Biochemist: The target is an IrrE N-terminal-like domain-containing protein from Cohnella.

Target sequence: MLQYYQPTPFEQWIEALWLRAGILTPDQLTIEEVSDRLDVWVHYMSESSKALEWMGIRSVLIDLRLTAERQWEDYLHELCHILRHAGNQTVMPRSFLEHQEAEAKRFVLYASMPFSMIKDMKLPAVRGEAVQQLASRFGVTCELADVRLDQFQRRAFEAVLWEEIGRLNRESSEEGALEKKQSSVPGDEPPI

Starting minibinder: MSKEEAVEAFSRALSEAIASLLLNIGKYSVATLKRITEGLIEAVEEFRAEYGSEDPSIAKPERRLRELYRKGEEDEAPPKVIIWSS

Here is the predicted structure of the unmutated complex.
Amino acid sequence: MLQYYQPTPFEQWIEALWLRAGILTPDQLTIEEVSDRLDVWVHYMSESSKALEWMGIRSVLIDLRLTAERQWEDYLHELCHILRHAGNQTVMPRSFLEHQEAEAKRFVLYASMPFSMIKDMKLPAVRGEAVQQLASRFGVTCELADVRLDQFQRRAFEAVLWEEIGRLNRESSEEGALEKKQSSVPGDEPPI
Amino acid sequence: MSKEEAVEAFSRALSEAIASLLLNIGKYSVATLKRITEGLIEAVEEFRAEYGSEDPSIAKPERRLRELYRKGEEDEAPPKVIIWSS
Repeated sequence: MLQYYQPTPFEQWIEALWLRAGILTPDQLTIEEVSDRLDVWVHYMSESSKALEWMGIRSVLIDLRLTAERQWEDYLHELCHILRHAGNQTVMPRSFLEHQEAEAKRFVLYASMPFSMIKDMKLPAVRGEAVQQLASRFGVTCELADVRLDQFQRRAFEAVLWEEIGRLNRESSEEGALEKKQSSVPGDEPPI
Repeated sequence: MSKEEAVEAFSRALSEAIASLLLNIGKYSVATLKRITEGLIEAVEEFRAEYGSEDPSIAKPERRLRELYRKGEEDEAPPKVIIWSS
């Protein structure tokens, strides 16, 4: 089923980011490796995690009270802001702020468990075991791994379904013989 | 205490001090920022003199402190900080 998964443009951007940084394996998906390769400063303190930028210095402050998995997830959330978001959130319209936070949530899913690092993995057939193996391999919570695995399965199934619908419509058009133009079956999904 | 224990304690304290400095960096005058960073650099130098440590857990934050000191001296740099938080 995963052979039919189609990465989104945002996923592709993230996978290109990792590739340019030389991050090729799950073992390299750590706060220290990513920060060293992207020139992001990391410090730990007993406060909610934050990202900040001052005079070109990009920093992530990580809540040291969290488990390692939650620190990694927090790190990626804040990294998204550093890499993709401009301006102080305190002066933004609510709709922009909500869009930025939705993008950060997707970034965490895609960046922590990239399709390119998963597509050739042999995952157990039992879903609970597959979730645990994915979470352990990538250092994320089982909650996040479950969301990502479901996302892979749903989007792969949707891709297969749309391919089959498109094939059937082309066959109908060819049998009908007389067709004024292209088959106008609405097979295009809205972008994003 | 052992040298290893001293290095661990100092590196943690140093990292927390830098984090606090970054969180408050927009509130400081240039003179205050300079004084704070100088004090932390002196503490690192005193630690090194006492324990002789070149441990990366101290060397990396030290480089970060020296970068903050250098940036704080730039007259044309805006004092603004951009913060993202939940």

Structural biologist: Nothing here is measured; every structure and every effect on binding is predicted.

Biochemist: The starting design is our reference. Its loop residue V81 rests against target L52 and W54. Is the V81->P mutant predicted to bind less or more avidly?

Structural biologist: Far more avidly, and it becomes the reference. Proline keeps only the target W54 contact, but binder P78 and E67 gain contacts, and the binder's P79 backbone hydrogen-bonds to W54. Proline probably stiffens the loop in a shape that suits this tryptophan.

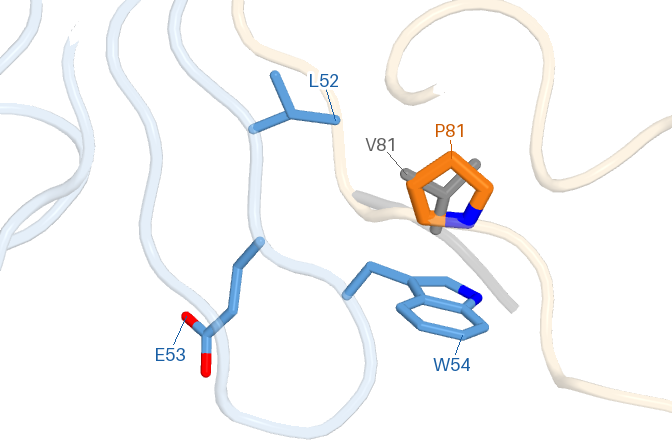
V81->P, with the old side chain gray, the new one orange, and target L52, E53 and W54 blue. Here and below, any dashes link polar atoms that lie close in one sampled model; the description keeps to bonds found in a majority of the models.

Biochemist: Binder K60, in helix 3, forms a salt bridge with target D36. What is the predicted consequence of K60->R?

Structural biologist: Decline, and a large one. Arginine makes the same salt bridge, so the contacts don't explain the loss.

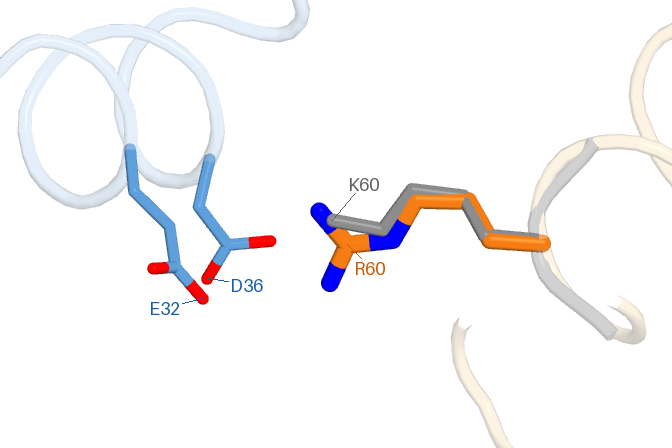
K60->R beside target E32 and D36.

Biochemist: W84->F changes a binder strand residue that pairs with target A51 and touches target L52, E53, H81 and Q89. I need predicted binding at least as good as the reference's. Does this clear that bar?

Structural biologist: No, it falls far short. Phenylalanine keeps the backbone pairing and reaches target H85, but loses L52, E53 and Q89, while binder R64 loses its hydrogen bonds to the target. The smaller ring probably fills this site poorly.

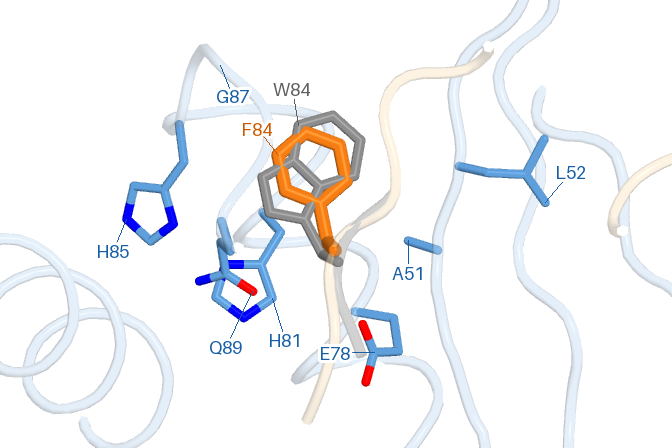
W84->F among target A51, L52, H81, H85 and Q89.

Biochemist: Binder A19, in helix 1, touches target M45 and L61, and binder loop residue P78 touches target W54. With A19->F and P78->F, is modelled binding less or more avid?

Structural biologist: Less avid. F19 adds target H43, K50 and S59, and F78 stays on W54, but binder L23 and L33 lose contacts. The added bulk may displace neighbours, though neither substitution is isolated.

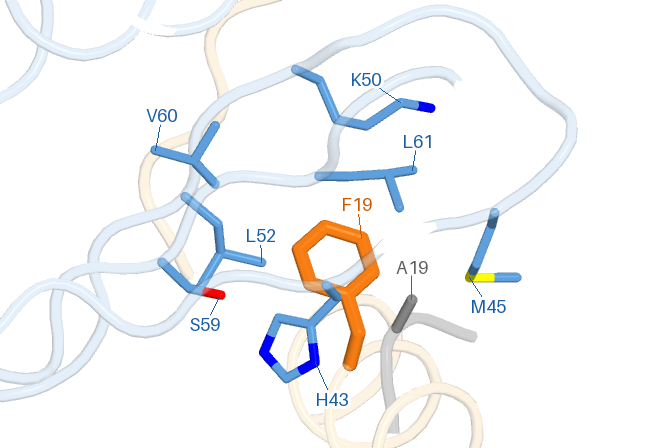
A19->F with target H43, M45, K50, S59 and L61.

Biochemist: Binder strand residue I82 pairs with the backbone of target E53. What verdict describes the expected effect of I82->S?

Structural biologist: Decline. The pairing survives and contacts even appear elsewhere, so these offer no explanation. Possibly serine supports a strand less well than beta-branched isoleucine.

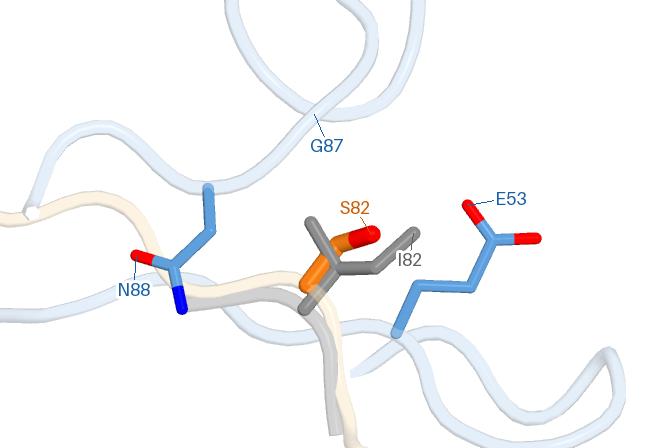
I82->S near target E53, G87 and N88.

Biochemist: Binder L23, in helix 1, lies against target M45, K50 and L61. Does L23->M at least match the reference in predicted binding?

Structural biologist: No, it falls short. Methionine retains target K50 and L61 but loses M45. Branched leucine may fit this patch more snugly than a flexible, linear chain.

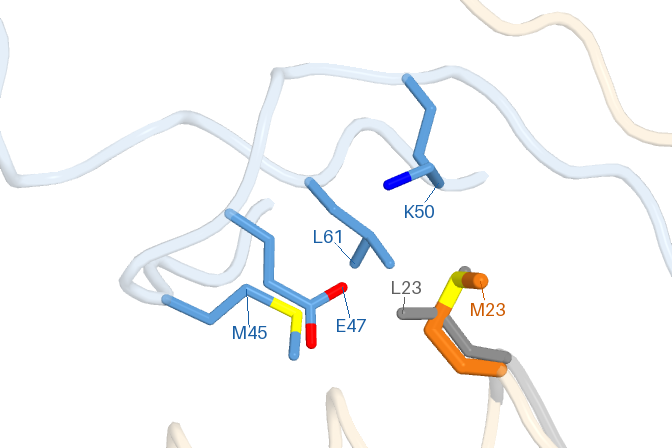
L23->M with target M45, K50 and L61.

Biochemist: Binder loop residue I25 touches target W54. Is the I25->E mutant expected to bind less or more avidly?

Structural biologist: Far less avidly. No reliable bound structure emerges, so its contacts are unknown. Replacing a hydrophobic group with a charge beside that tryptophan is plausibly costly.

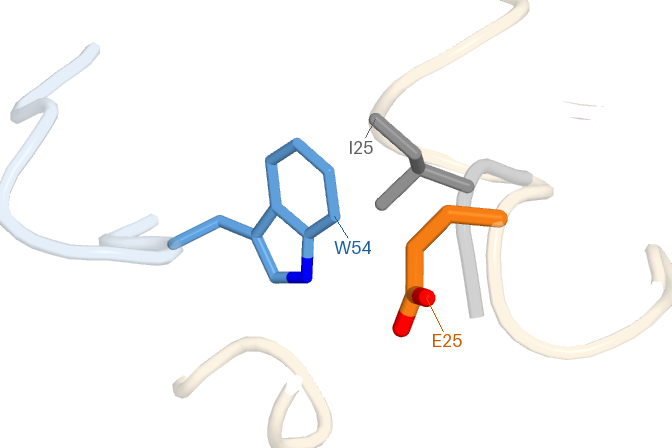
I25->E and target W54.

Biochemist: Binder P61, in helix 3, has no consistent target contact. What does P61->H do to computed binding?

Structural biologist: Improvement, so this mutant becomes the reference. Histidine only grazes target H43. The benefit may come mostly from removing proline, which lacks the backbone NH that helices use for hydrogen bonding.

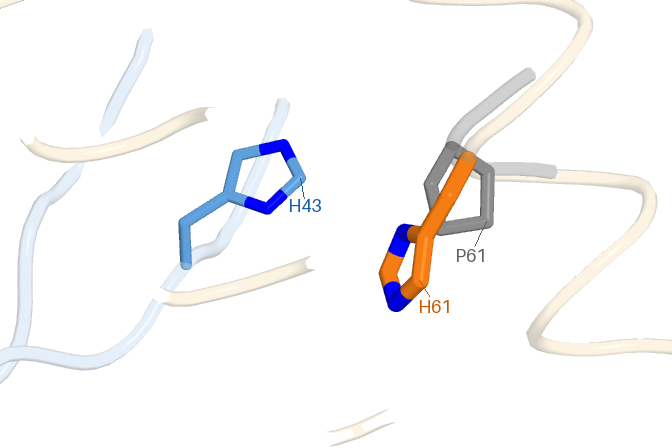
P61->H beside target H43.

Biochemist: Binder K71, in helix 3, touches target W54, M55 and I57 and hydrogen-bonds to M55's backbone. The binder's terminal S86 hydrogen-bonds to target E78. Does K71->I with S86->D reach the reference's predicted affinity?

Structural biologist: No, it falls below. I71 loses the hydrogen bond and the I57 contact. D86 bonds to target H77 but sits near the target's acidic E78 and E101. Lost contacts, charge repulsion or both could be responsible.

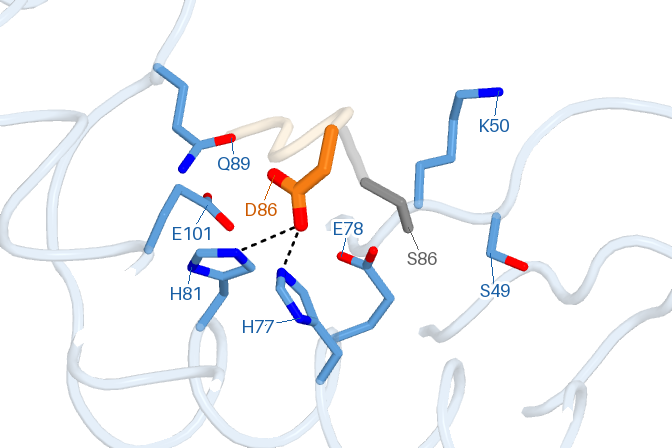
S86->D among target H77, E78, H81 and E101.

Biochemist: Binder E67, in helix 3, leans on target W41. Does E67->Y make modelled binding less or more avid?

Structural biologist: Less avid. Tyrosine keeps W41 and adds target I57, while binder K71 loses both I57 and its hydrogen bond to target M55. The ring may crowd out a useful neighbour.

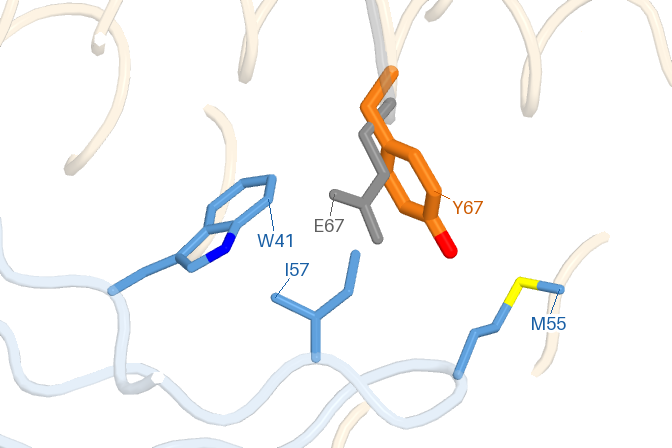
E67->Y with target W41, M55 and I57.

Biochemist: Binder loop residue P79 makes a backbone hydrogen bond to target W54 and touches M55. Binder I82 pairs with target E53 and here touches G87 and N88. Your prediction for P79->W with I82->T?

Structural biologist: Decline. Both hydrogen bonds persist, but T82 loses target G87 and binder P78 leaves W54. A looser loop or a more polar strand residue could explain it.

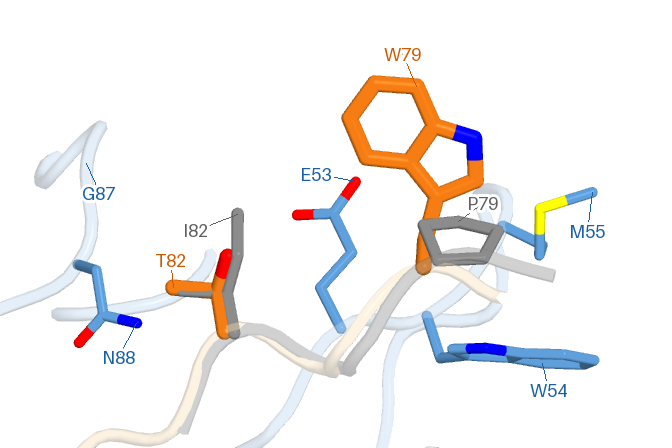
I82->T and P79->W with target E53, W54, M55, G87 and N88.

Biochemist: Binder E74, in helix 3, just brushes target M55. Is E74->R predicted to be at least as good as the reference?

Structural biologist: Yes, it roughly matches it, but isn't carried forward. Arginine settles against M55, apparently too peripheral a contact to matter.

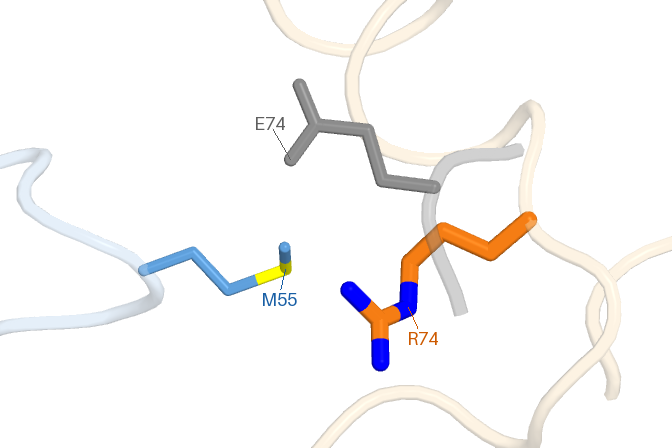
E74->R beside target M55.

Biochemist: Binder loop residue K80 scarcely reaches target W54. Is the K80->G mutant expected to bind less or more avidly?

Structural biologist: About equally avidly, so the reference stays. Glycine's contact is similarly marginal, and binder P78 picks up target M55. The lysine side chain seems to contribute little.

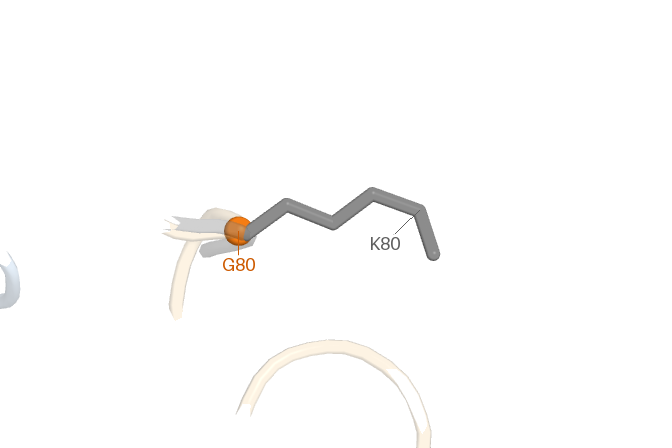
K80->G, with no target residue near enough to be drawn.

Biochemist: Binder L22, in helix 1, touches target L52, and binder L33, in helix 2, touches target W54. What word sums up the computed effect of L22->F with L33->F?

Structural biologist: Decline, a steep one. F22 trades L52 for target W41, W54 and I57, F33 stays on W54, and binder R64 loses its hydrogen bonds to target V42 and H43. Together, the rings may shift how the helices sit.

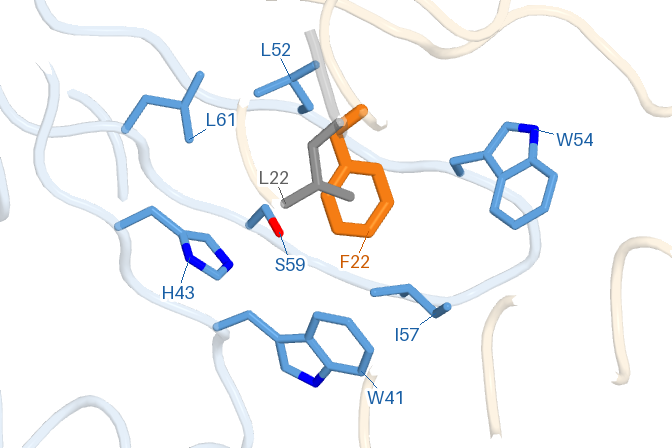
L22->F among target W41, L52, W54 and I57.

Biochemist: In binder helix 3, R64 lies on target W41 and hydrogen-bonds to target H43 and the V42 backbone, while G72 skims target W54. Does R64->H with G72->L clear the bar in predicted binding?

Structural biologist: Yes, it surpasses the reference and replaces it. H64 loses the V42 bond but keeps the H43 bond and rests against both W41 and H43. L72 meets W54, and binder P81 and I83 gain target L52. Closer aromatic packing or a helix steadied by replacing glycine may help; neither substitution can take sole credit.

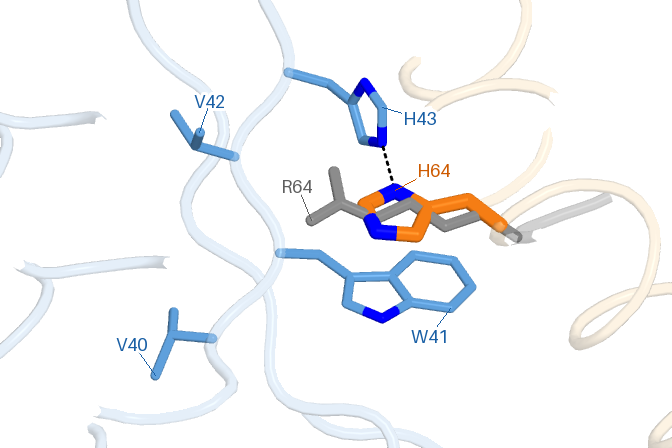
R64->H with target W41, V42 and H43.

Biochemist: In the binder's tail, S85 touches target K50 and bonds through its backbone to target Q89, while S86 hydrogen-bonds to target H77 and H81. With S85->G and S86->N, is predicted binding less or more avid?

Structural biologist: About equally avid, and the reference is unchanged. Both new residues make only glancing contacts, suggesting that those hydrogen bonds add little.

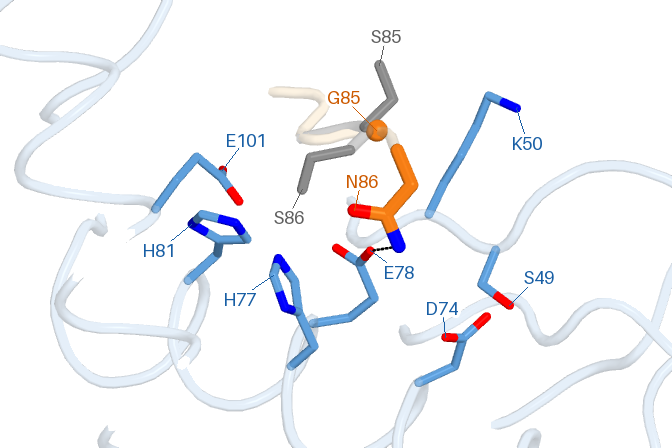
S85->G and S86->N near target S49, K50, H77, E78 and H81.

Biochemist: Binder S15, in helix 1, hydrogen-bonds to target H43 and the Y44 backbone. What is expected from S15->F?

Structural biologist: Decline, by a wide margin. Phenylalanine touches both residues but its ring cannot make those bonds, and binder A19 and H61 lose contacts. The site seems to need a small polar group.

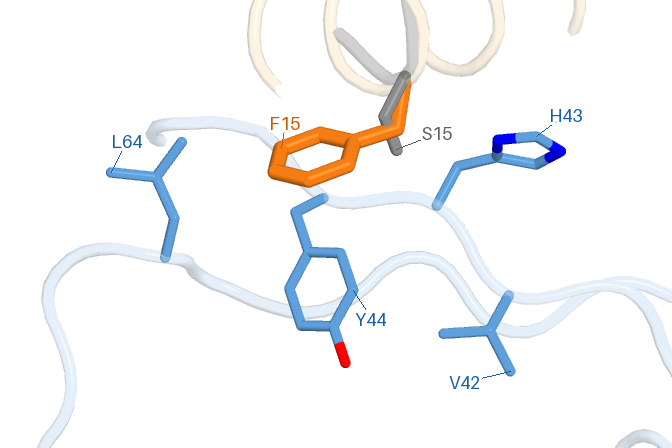
S15->F beside target H43 and Y44.

Biochemist: L22->R with I25->V changes the binder residues lying on target L52 and W54, respectively. Does this mutant's modelled affinity at least equal the reference's?

Structural biologist: No, it falls far short. R22 contacts target W41, L52 and W54 and hydrogen-bonds to target H43 and S59, while V25 keeps W54. However, binder S15, E16 and I18 each lose an interaction. Burying a charge probably costs more than the new bonds repay, though the smaller valine may contribute.

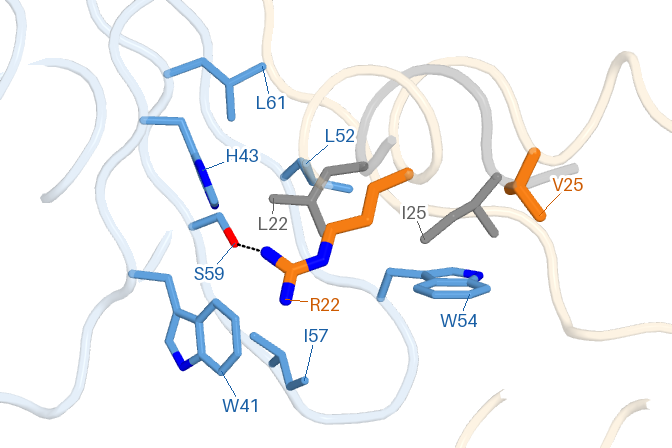
L22->R and I25->V with target W41, H43, L52, W54 and S59.

Biochemist: Which design comes out best overall?

Structural biologist: The one carrying V81->P, P61->H, R64->H and G72->L. It is predicted to bind far better than the starting design, with a confidently modelled interface.

Its sequence: MSKEEAVEAFSRALSEAIASLLLNIGKYSVATLKRITEGLIEAVEEFRAEYGSEDPSIAKHERHLRELYRKLEEDEAPPKPIIWSS

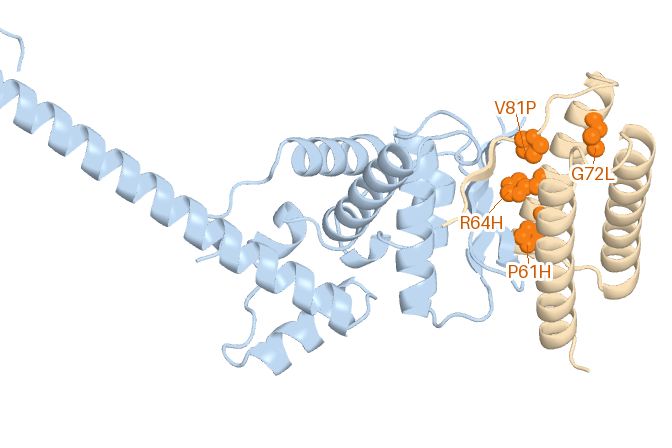
The final complex, with the target pale blue, the binder pale orange, and side chains that differ from the start as orange spheres.

Biochemist: What does this target want from a binder?

Structural biologist: The predictions favor hydrophobic cover for target L52 and W54, supplied by binder L22, I25, L68, L72 and a proline-rich loop including P81. They also favor a binder strand paired with target A51 and E53, with isoleucine at 82 and tryptophan at 84.

Around target W41 and H43, the preferred binder has a small hydrogen-bonding serine at 15, histidine rather than proline at 61, and H64, assessed only alongside L72. Binder A19 and L23 cover target M45 and L61, while lysines at binder 60 and 71 engage target D36 and the M55 backbone. Binder positions 74, 80, 85 and 86 tolerate some change.

The predictions argue against charges in the hydrophobic patch, bulky rings that disturb neighbouring contacts, and possibly an acid near target E78 and E101, although several of those lessons rest on paired substitutions. Extra contacts alone do not ensure better predicted binding.